# Nanobody swaps against beta-microseminoprotein

Target, beta-microseminoprotein: MKSLLGTLVVLATFVTLCNSQCYLIPNKNVALNECQDLDGVSHPLNSVWKTKDCKECTCGQDAISCCNTAAIPVDYDTDKCQKIFNTETCTFTVVEKKDPGKTCAVTGWVL

Starting nanobody binder, numbered sequentially along its chain: EVQLVESGGGVVQPGGSLRLSCAASGSISSIDLAAWYRQAPGKQRELVALITRRGIITSADSVKGRFTISRVNAKDTVYLQMNSLRPEDTALYYCYMLRVLIDGGPEYWGQGTLVTVSS

Folding the sequences together gives this model.
């Protein structure tokens, strides 16, 4: 539920418990209602934005908190299949290496 | 598997200097943020200094003007030059590196190097 859009819809054969992986960027000692991100861009306190790496970041009092937004496939045949990332949708698909038009079975996802 | 290895810690008199270094055991093609943290006995781990991929530096107020973080991009090596050391700088110093990836964002931590400033 949390990894697949909160309380609205659960899609999947069986979604395992997902833990969003997050990281913190300590806020500089400036404190005046904004944060500076890794590229030096300022963001207002409590603002939320999405990075080009498909992370969702929040400017907090003491740090920027950035978390994954894309479920990551972890259980599939890595010899015959590969994961492909779509930056526009921020989603992974798992396809055959020799025929990317064919999808592969994925039995485990993490967020 | 990448591991961070710190070195350069030791015992030094107040007013002295130390240079900590941190090297990755494997190749990390790009690092988005590198930092030094420290933890003194009985205290919480605290940020000492960080440097971003664009060279933006943030330091704790308690070390500003005394400690300088730097990095060597070609070697994935991070340094902390510590000058004018004080007894309150005594702590275990940890190296930290962040590489933001779409399918991860692995954080790397070193095991720490001990700095003792004895009066």
């Amino acid at each position: 539920m949390k990894s697949l859009l909160g309380t609205l819809v659960v899609l999947a054969t069986f979604v395992t418990l997902c833990n969003s992986q997050c990281y913190l960027i300590p806020n500089k000692n400036v404190a005046l209602n904004e944060c500076q991100d890794l590229d030096g861009v300022s963001h207002p306190l409590n603002s939320v934005w999405k990075t080009k790496d498909c992370k969702e970041c929040t400017c907090g009092q003491d740090a920027i908190s950035c978390c994954n937004t894309a479920a990551i496939p972890v259980d599939y045949d890595t010899d015959k299949c590969q994961k492909i990332f779509n930056t526009e949708t921020c989603t992974f698909t798992v396809v055959e290496k020799k025929d990317p038009g064919k999808t592969c079975a994925v039995t485990g996802w993490v967020l | 598997e990448v591991q961070l290895v710190e070195s350069g810690g030791g015992v030094v008199q107040p007013g002295g200097s130390l240079r900590l270094s941190c090297a990755a055991s494997g190749s990390i093609s790009s690092i988005d943020l590198a930092a030094w943290y420290r933890q003194a006995p009985g205290k919480q781990r605290e940020l000492v200094a960080l440097i971003t991929r664009r060279g933006i530096i943030t330091s704790a107020d308690s070390v500003k003007g005394r400690f300088t973080i730097s990095r060597v991009n070609a070697k994935d090596t991070v340094y902390l030059q510590m000058n004018s050391l004080r007894p309150e700088d005594t702590a275990l110093y940890y190296c930290y590196m962040l590489r933001v990836l779409i399918d991860g964002g692995p954080e790397y931590w070193g095991q720490g190097t001990l700095v003792t400033v004895s009066s």

All structures and outcomes here are computed predictions about the interface, not measurements.

## L101F and D103A

Are L101F and D103A likely to strengthen binding?

Prediction: No, they probably weaken it greatly. In CDR3, L101 hydrogen-bonds through its backbone to target K55, while D103 lies against target I72 and F92 and forms a salt bridge with K83. Alanine cannot keep that bridge, but the mutant has no reliable pose, so neither swap can be singled out.

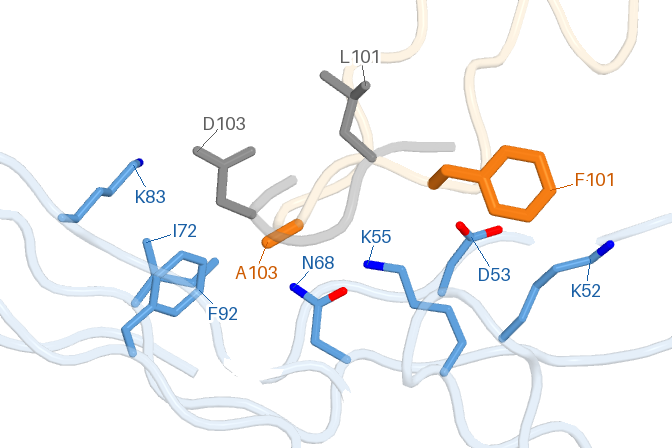
D103A and L101F overlaid on the earlier pose near target K55, K83 and F92, with old side chains gray, new ones orange and target residues blue. These views use one predicted model apiece and draw its polar contacts as dashes; the text goes by what most predictions agree on, which may be fewer bonds.

## L50Y and R54G

Do L50Y and R54G compromise recognition of the target?

Prediction: No, recognition improves, and both CDR2 swaps are kept. L50 touches only target P26, whereas tyrosine also reaches I25 and hydrogen-bonds to the P26 backbone. Position 54 trades a salt bridge with target D39 for a backbone-to-backbone hydrogen bond with L38. Binder T52 also bonds to that backbone, and I56 meets target G40. Glycine may let the loop settle closer, though neither swap is isolated here.

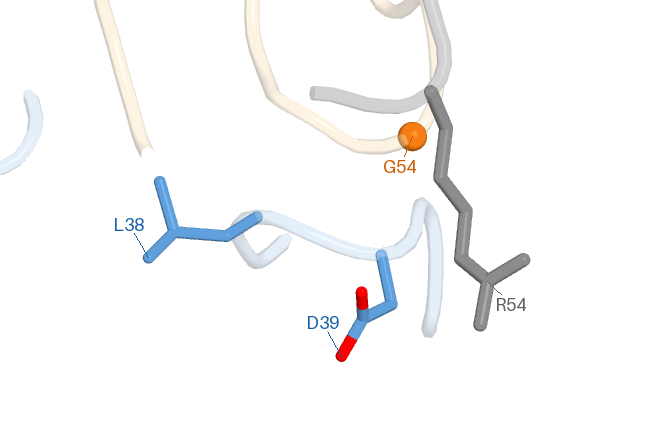
R54G beside target L38 and D39.

## L101A and I102G

Good or bad for binding: L101A with I102G?

Prediction: Very bad. In CDR3, L101 bonds through its backbone to target K55, and I102 rests against target D53, F85 and F92. Trimming both removes hydrophobic bulk and may loosen the loop. The mutant cannot be placed with confidence.

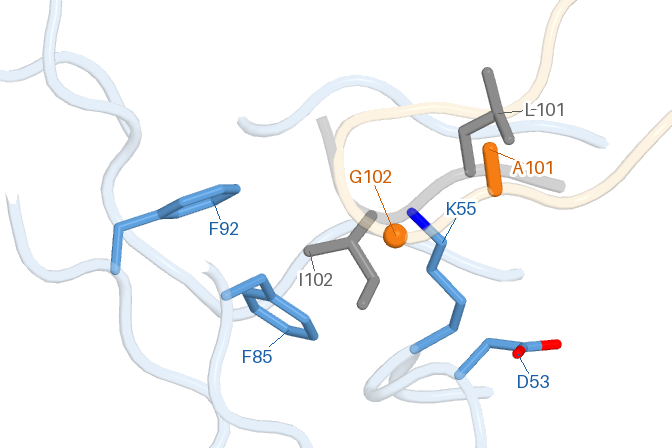
I102G and L101A near target D53, K55, F85 and F92.

## Y50F and L98I

Where does the Y50F, L98I mutant land relative to the best design so far?

Prediction: Far below it. Lacking the hydroxyl, F50 still touches target P26 but loses the hydrogen bond and the contact with I25. In CDR3, I98 meets target Y23 as leucine does, and binder E107 joins it. The visible losses are at position 50, but L98I could also be responsible.

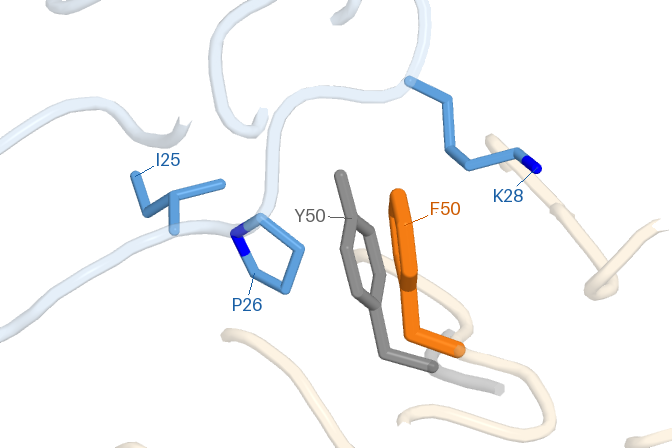
Y50F near target I25, P26 and K28.

## I102G

What consequence does I102G alone have for binding?

Prediction: Binding becomes much weaker, and no dependable pose emerges. Glycine has no side chain to cover target D53, F85 and F92, which suggests that this version of CDR3 relies on isoleucine as an anchor.

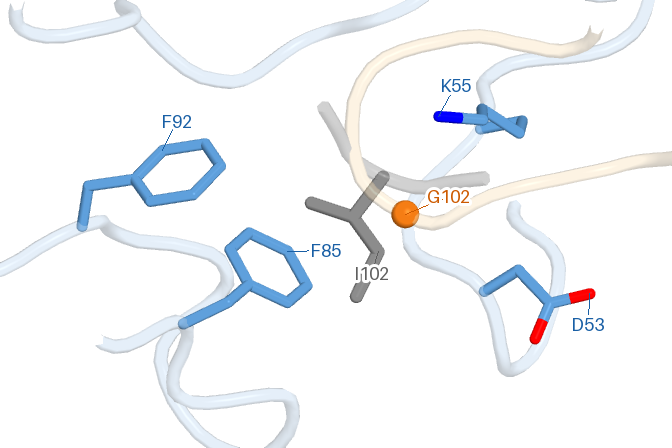
I102G near target D53, F85 and F92.

## G105F

Is G105F likely to strengthen binding?

Prediction: Yes, likely, and the swap is carried forward. G105 in CDR3 has no lasting contact with the target, while phenylalanine lies against target Q21, C22, Y23 and N68. Its broad ring probably buries surface that glycine leaves unused.

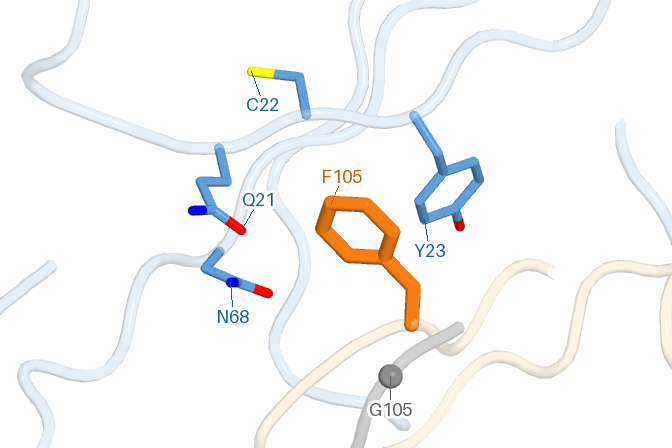
G105F against target Q21, C22, Y23 and N68, with the old binder overlaid on the new pose.

## Y50L

Does Y50L compromise recognition of the target?

Prediction: No, recognition is essentially unaffected, and Y50 stays. Leucine keeps the packing on target P26 but gives up I25 and the hydrogen bond. Tyrosine's extra contacts therefore seem dispensable in this design.

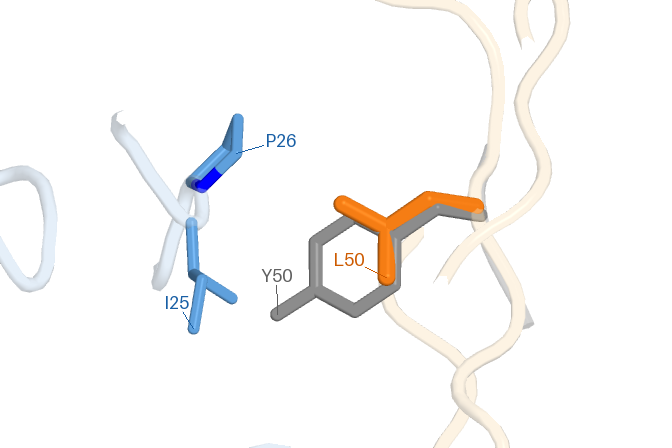
Y50L beside target I25 and P26.

## L33I and G104D

Good or bad for binding: L33I with G104D?

Prediction: Bad. In CDR1, I33 touches target I25 and L38 just as leucine does. In CDR3, G104 grazes target K55 and N68, while aspartate only brushes K55 and forms no salt bridge. These small differences do not explain the decline.

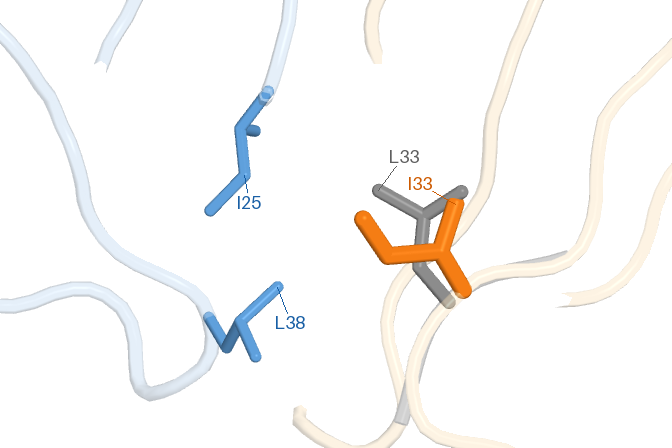
L33I beside target I25 and L38.

## R53P and I56F

Where does the R53P, I56F mutant land relative to the best design so far?

Prediction: Far below it, with no trustworthy pose. In CDR2, R53 rests on target L38 and pairs with D39, while I56 touches target Q36 and G40. Proline removes the charge and constrains the backbone, and phenylalanine adds bulk. Either might unseat the loop.

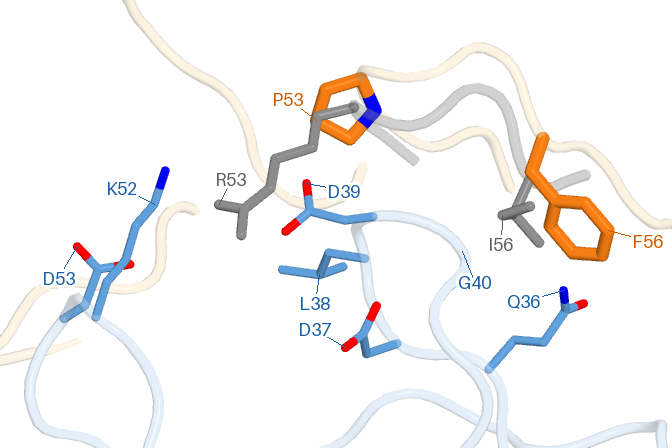
R53P and I56F overlaid on the earlier pose near target Q36, L38, D39 and G40.

## G104S

What consequence does G104S have for binding?

Prediction: Next to none, and G104 stays. Serine, like glycine, only skims target K55 and N68. There appears to be room for a small side chain here, but little to gain from it.

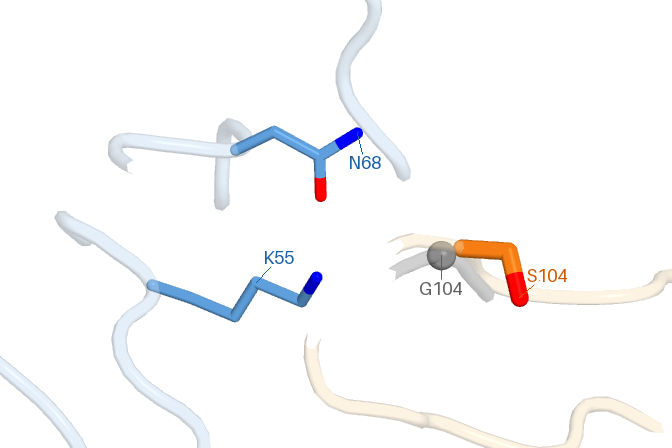
G104S near target K55 and N68.

## I102G and P106T

Are I102G and P106T likely to strengthen binding?

Prediction: Yes, likely, and both are kept. G102 gives up isoleucine's packing on target D53 and F85 but retains a backbone hydrogen bond to K55. Binder D103 now meets target F85, and the G104 backbone bonds to K55. Neither proline nor threonine at 106 steadily touches the target.

Earlier, I102G alone is predicted to be very harmful. The difference may be F105 supplying another anchor, the loss of proline letting CDR3 rearrange, or both.

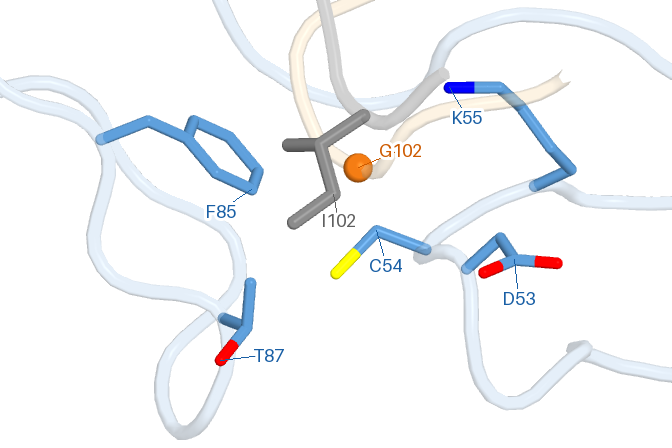
I102G near target D53, K55 and F85.

## G54Y and G104Q

Do G54Y and G104Q compromise recognition of the target?

Prediction: Yes, recognition is compromised. Y54 rests on target D39 but loses glycine's backbone bond to L38, and Q104 loses the backbone bond to target K55, merely grazing K55 and N68. Binder Y50 and T52 also lose hydrogen bonds, and R53 leaves target L38. Larger side chains may hold both loops away, though their shares are unknown.

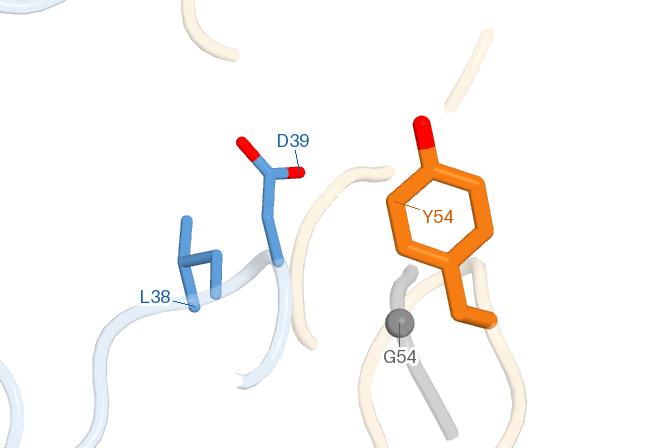
G54Y beside target L38 and D39.

## V100F and D103Y

Good or bad for binding: V100F with D103Y?

Prediction: Very bad. In CDR3, F100 keeps target Y23 but exchanges D53 and K55 for L38. Y103 retains target F85 and F92, adds C54, N68 and A70, and hydrogen-bonds with K55, T69 and A70. Despite these gains, binder L33 loses target I25, and Y50 and T52 lose their bonds to the target backbone. The added bulk may improve one patch at another's expense.

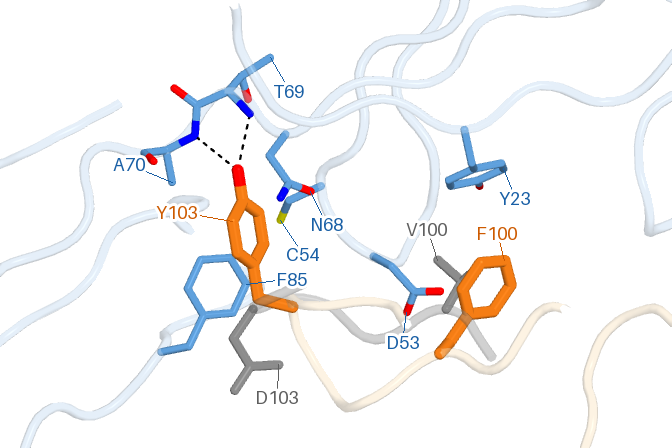
D103Y and V100F near target Y23, D53, N68, A70 and F85.

## Y50R

Where does the Y50R mutant land relative to the best design so far?

Prediction: Far below it. The binder adopts a different pose, with R50 hydrogen-bonding to target Q36 and the D37 backbone instead of resting on I25 and P26. A long, charged side chain probably suits that nonpolar patch poorly.

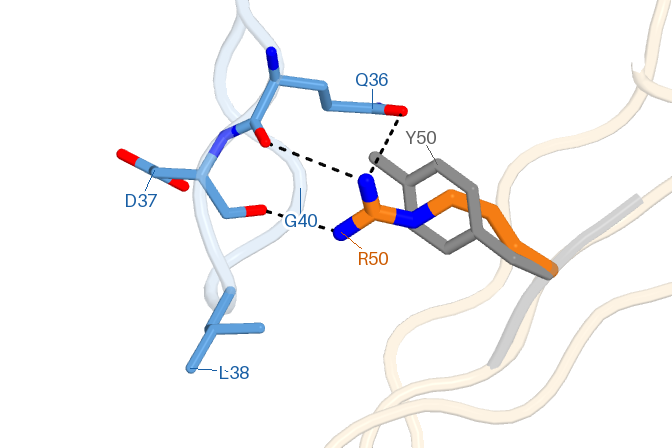
Y50R near target Q36 and D37, with the old binder overlaid on the new pose.

## Y50Q and L101I

What consequence do Y50Q and L101I have for binding?

Prediction: Binding becomes weaker. Q50 keeps the packing and hydrogen bond at target P26, but both it and binder L33 lose target I25. I101 preserves the backbone bond to target K55. Poorer cover of I25 may matter, although Y50L tolerates losing its own contact there, and isoleucine's branching could also disturb CDR3.

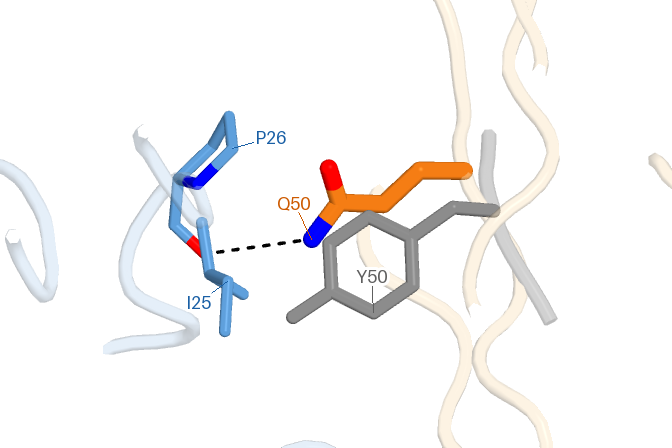
Y50Q beside target I25 and P26.

## R53N and V100S

Are R53N and V100S likely to strengthen binding?

Prediction: No, they probably weaken it. N53 has no stable contact, forfeiting arginine's packing on target L38 and its salt bridges with D39 and D53. S100 keeps target Y23 but loses D53 and K55. Binder L33 and Y50 leave target I25 and P26 respectively, and binder D32 comes near the like-charged target D53. Lost charge pairing and lost packing could both contribute.

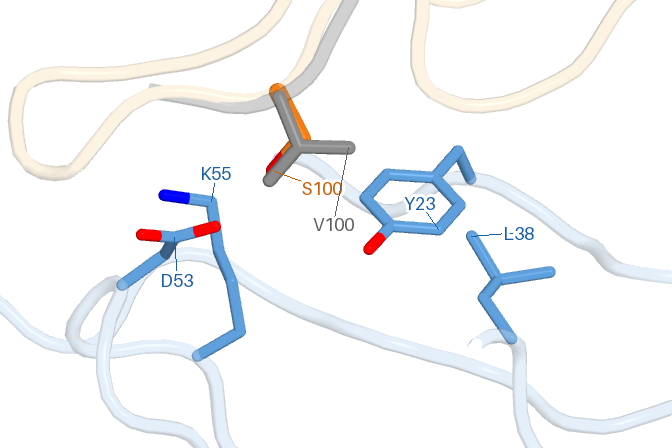
V100S near target Y23, D53 and K55.

## What this target wants from a binder

The best design overall carries L50Y, R54G, I102G, G105F and P106T. Its interface is confidently modelled, and it is predicted to bind far better than the starting nanobody.

Final sequence: EVQLVESGGGVVQPGGSLRLSCAASGSISSIDLAAWYRQAPGKQRELVAYITRGGIITSADSVKGRFTISRVNAKDTVYLQMNSLRPEDTALYYCYMLRVLGDGFTEYWGQGTLVTVSS

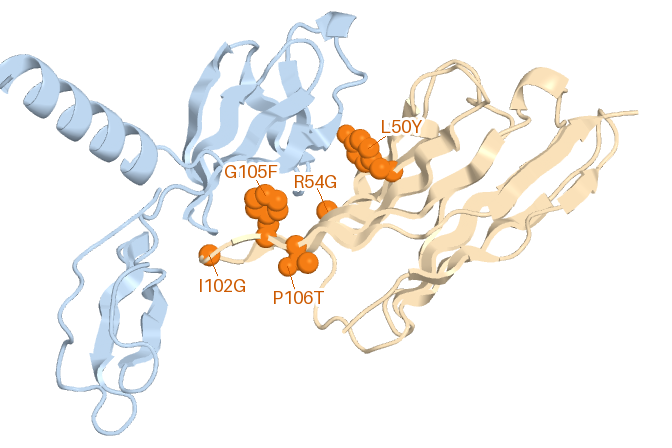
The final complex, with the target pale blue, the binder pale orange and side chains that differ from the start as orange spheres.

The predictions favor nonpolar cover of target I25, P26 and L38, supplied by binder L33, framework L47 and position 50, where tyrosine and leucine fare similarly. In CDR2, they favor a positive R53 facing target D39 and D53, with T52 and a compact G54 bonding to the L38 backbone.

In CDR3, the clearest predicted gain is an aromatic ring at 105 against target Q21, C22, Y23 and N68. Aliphatic L98 and V100 also cover Y23, D103 lies against target F85 and F92, and the backbones of L101, G102 and G104 bond to target K55. Glycine at 102 is favored only in the presence of F105 and T106.

The predictions argue against arginine at 50 and, less certainly because the swaps come in pairs, against losing R53 or adding bulk at 54, 100, 103 or 104. New contacts seem worthwhile only when the rest of the interface stays seated.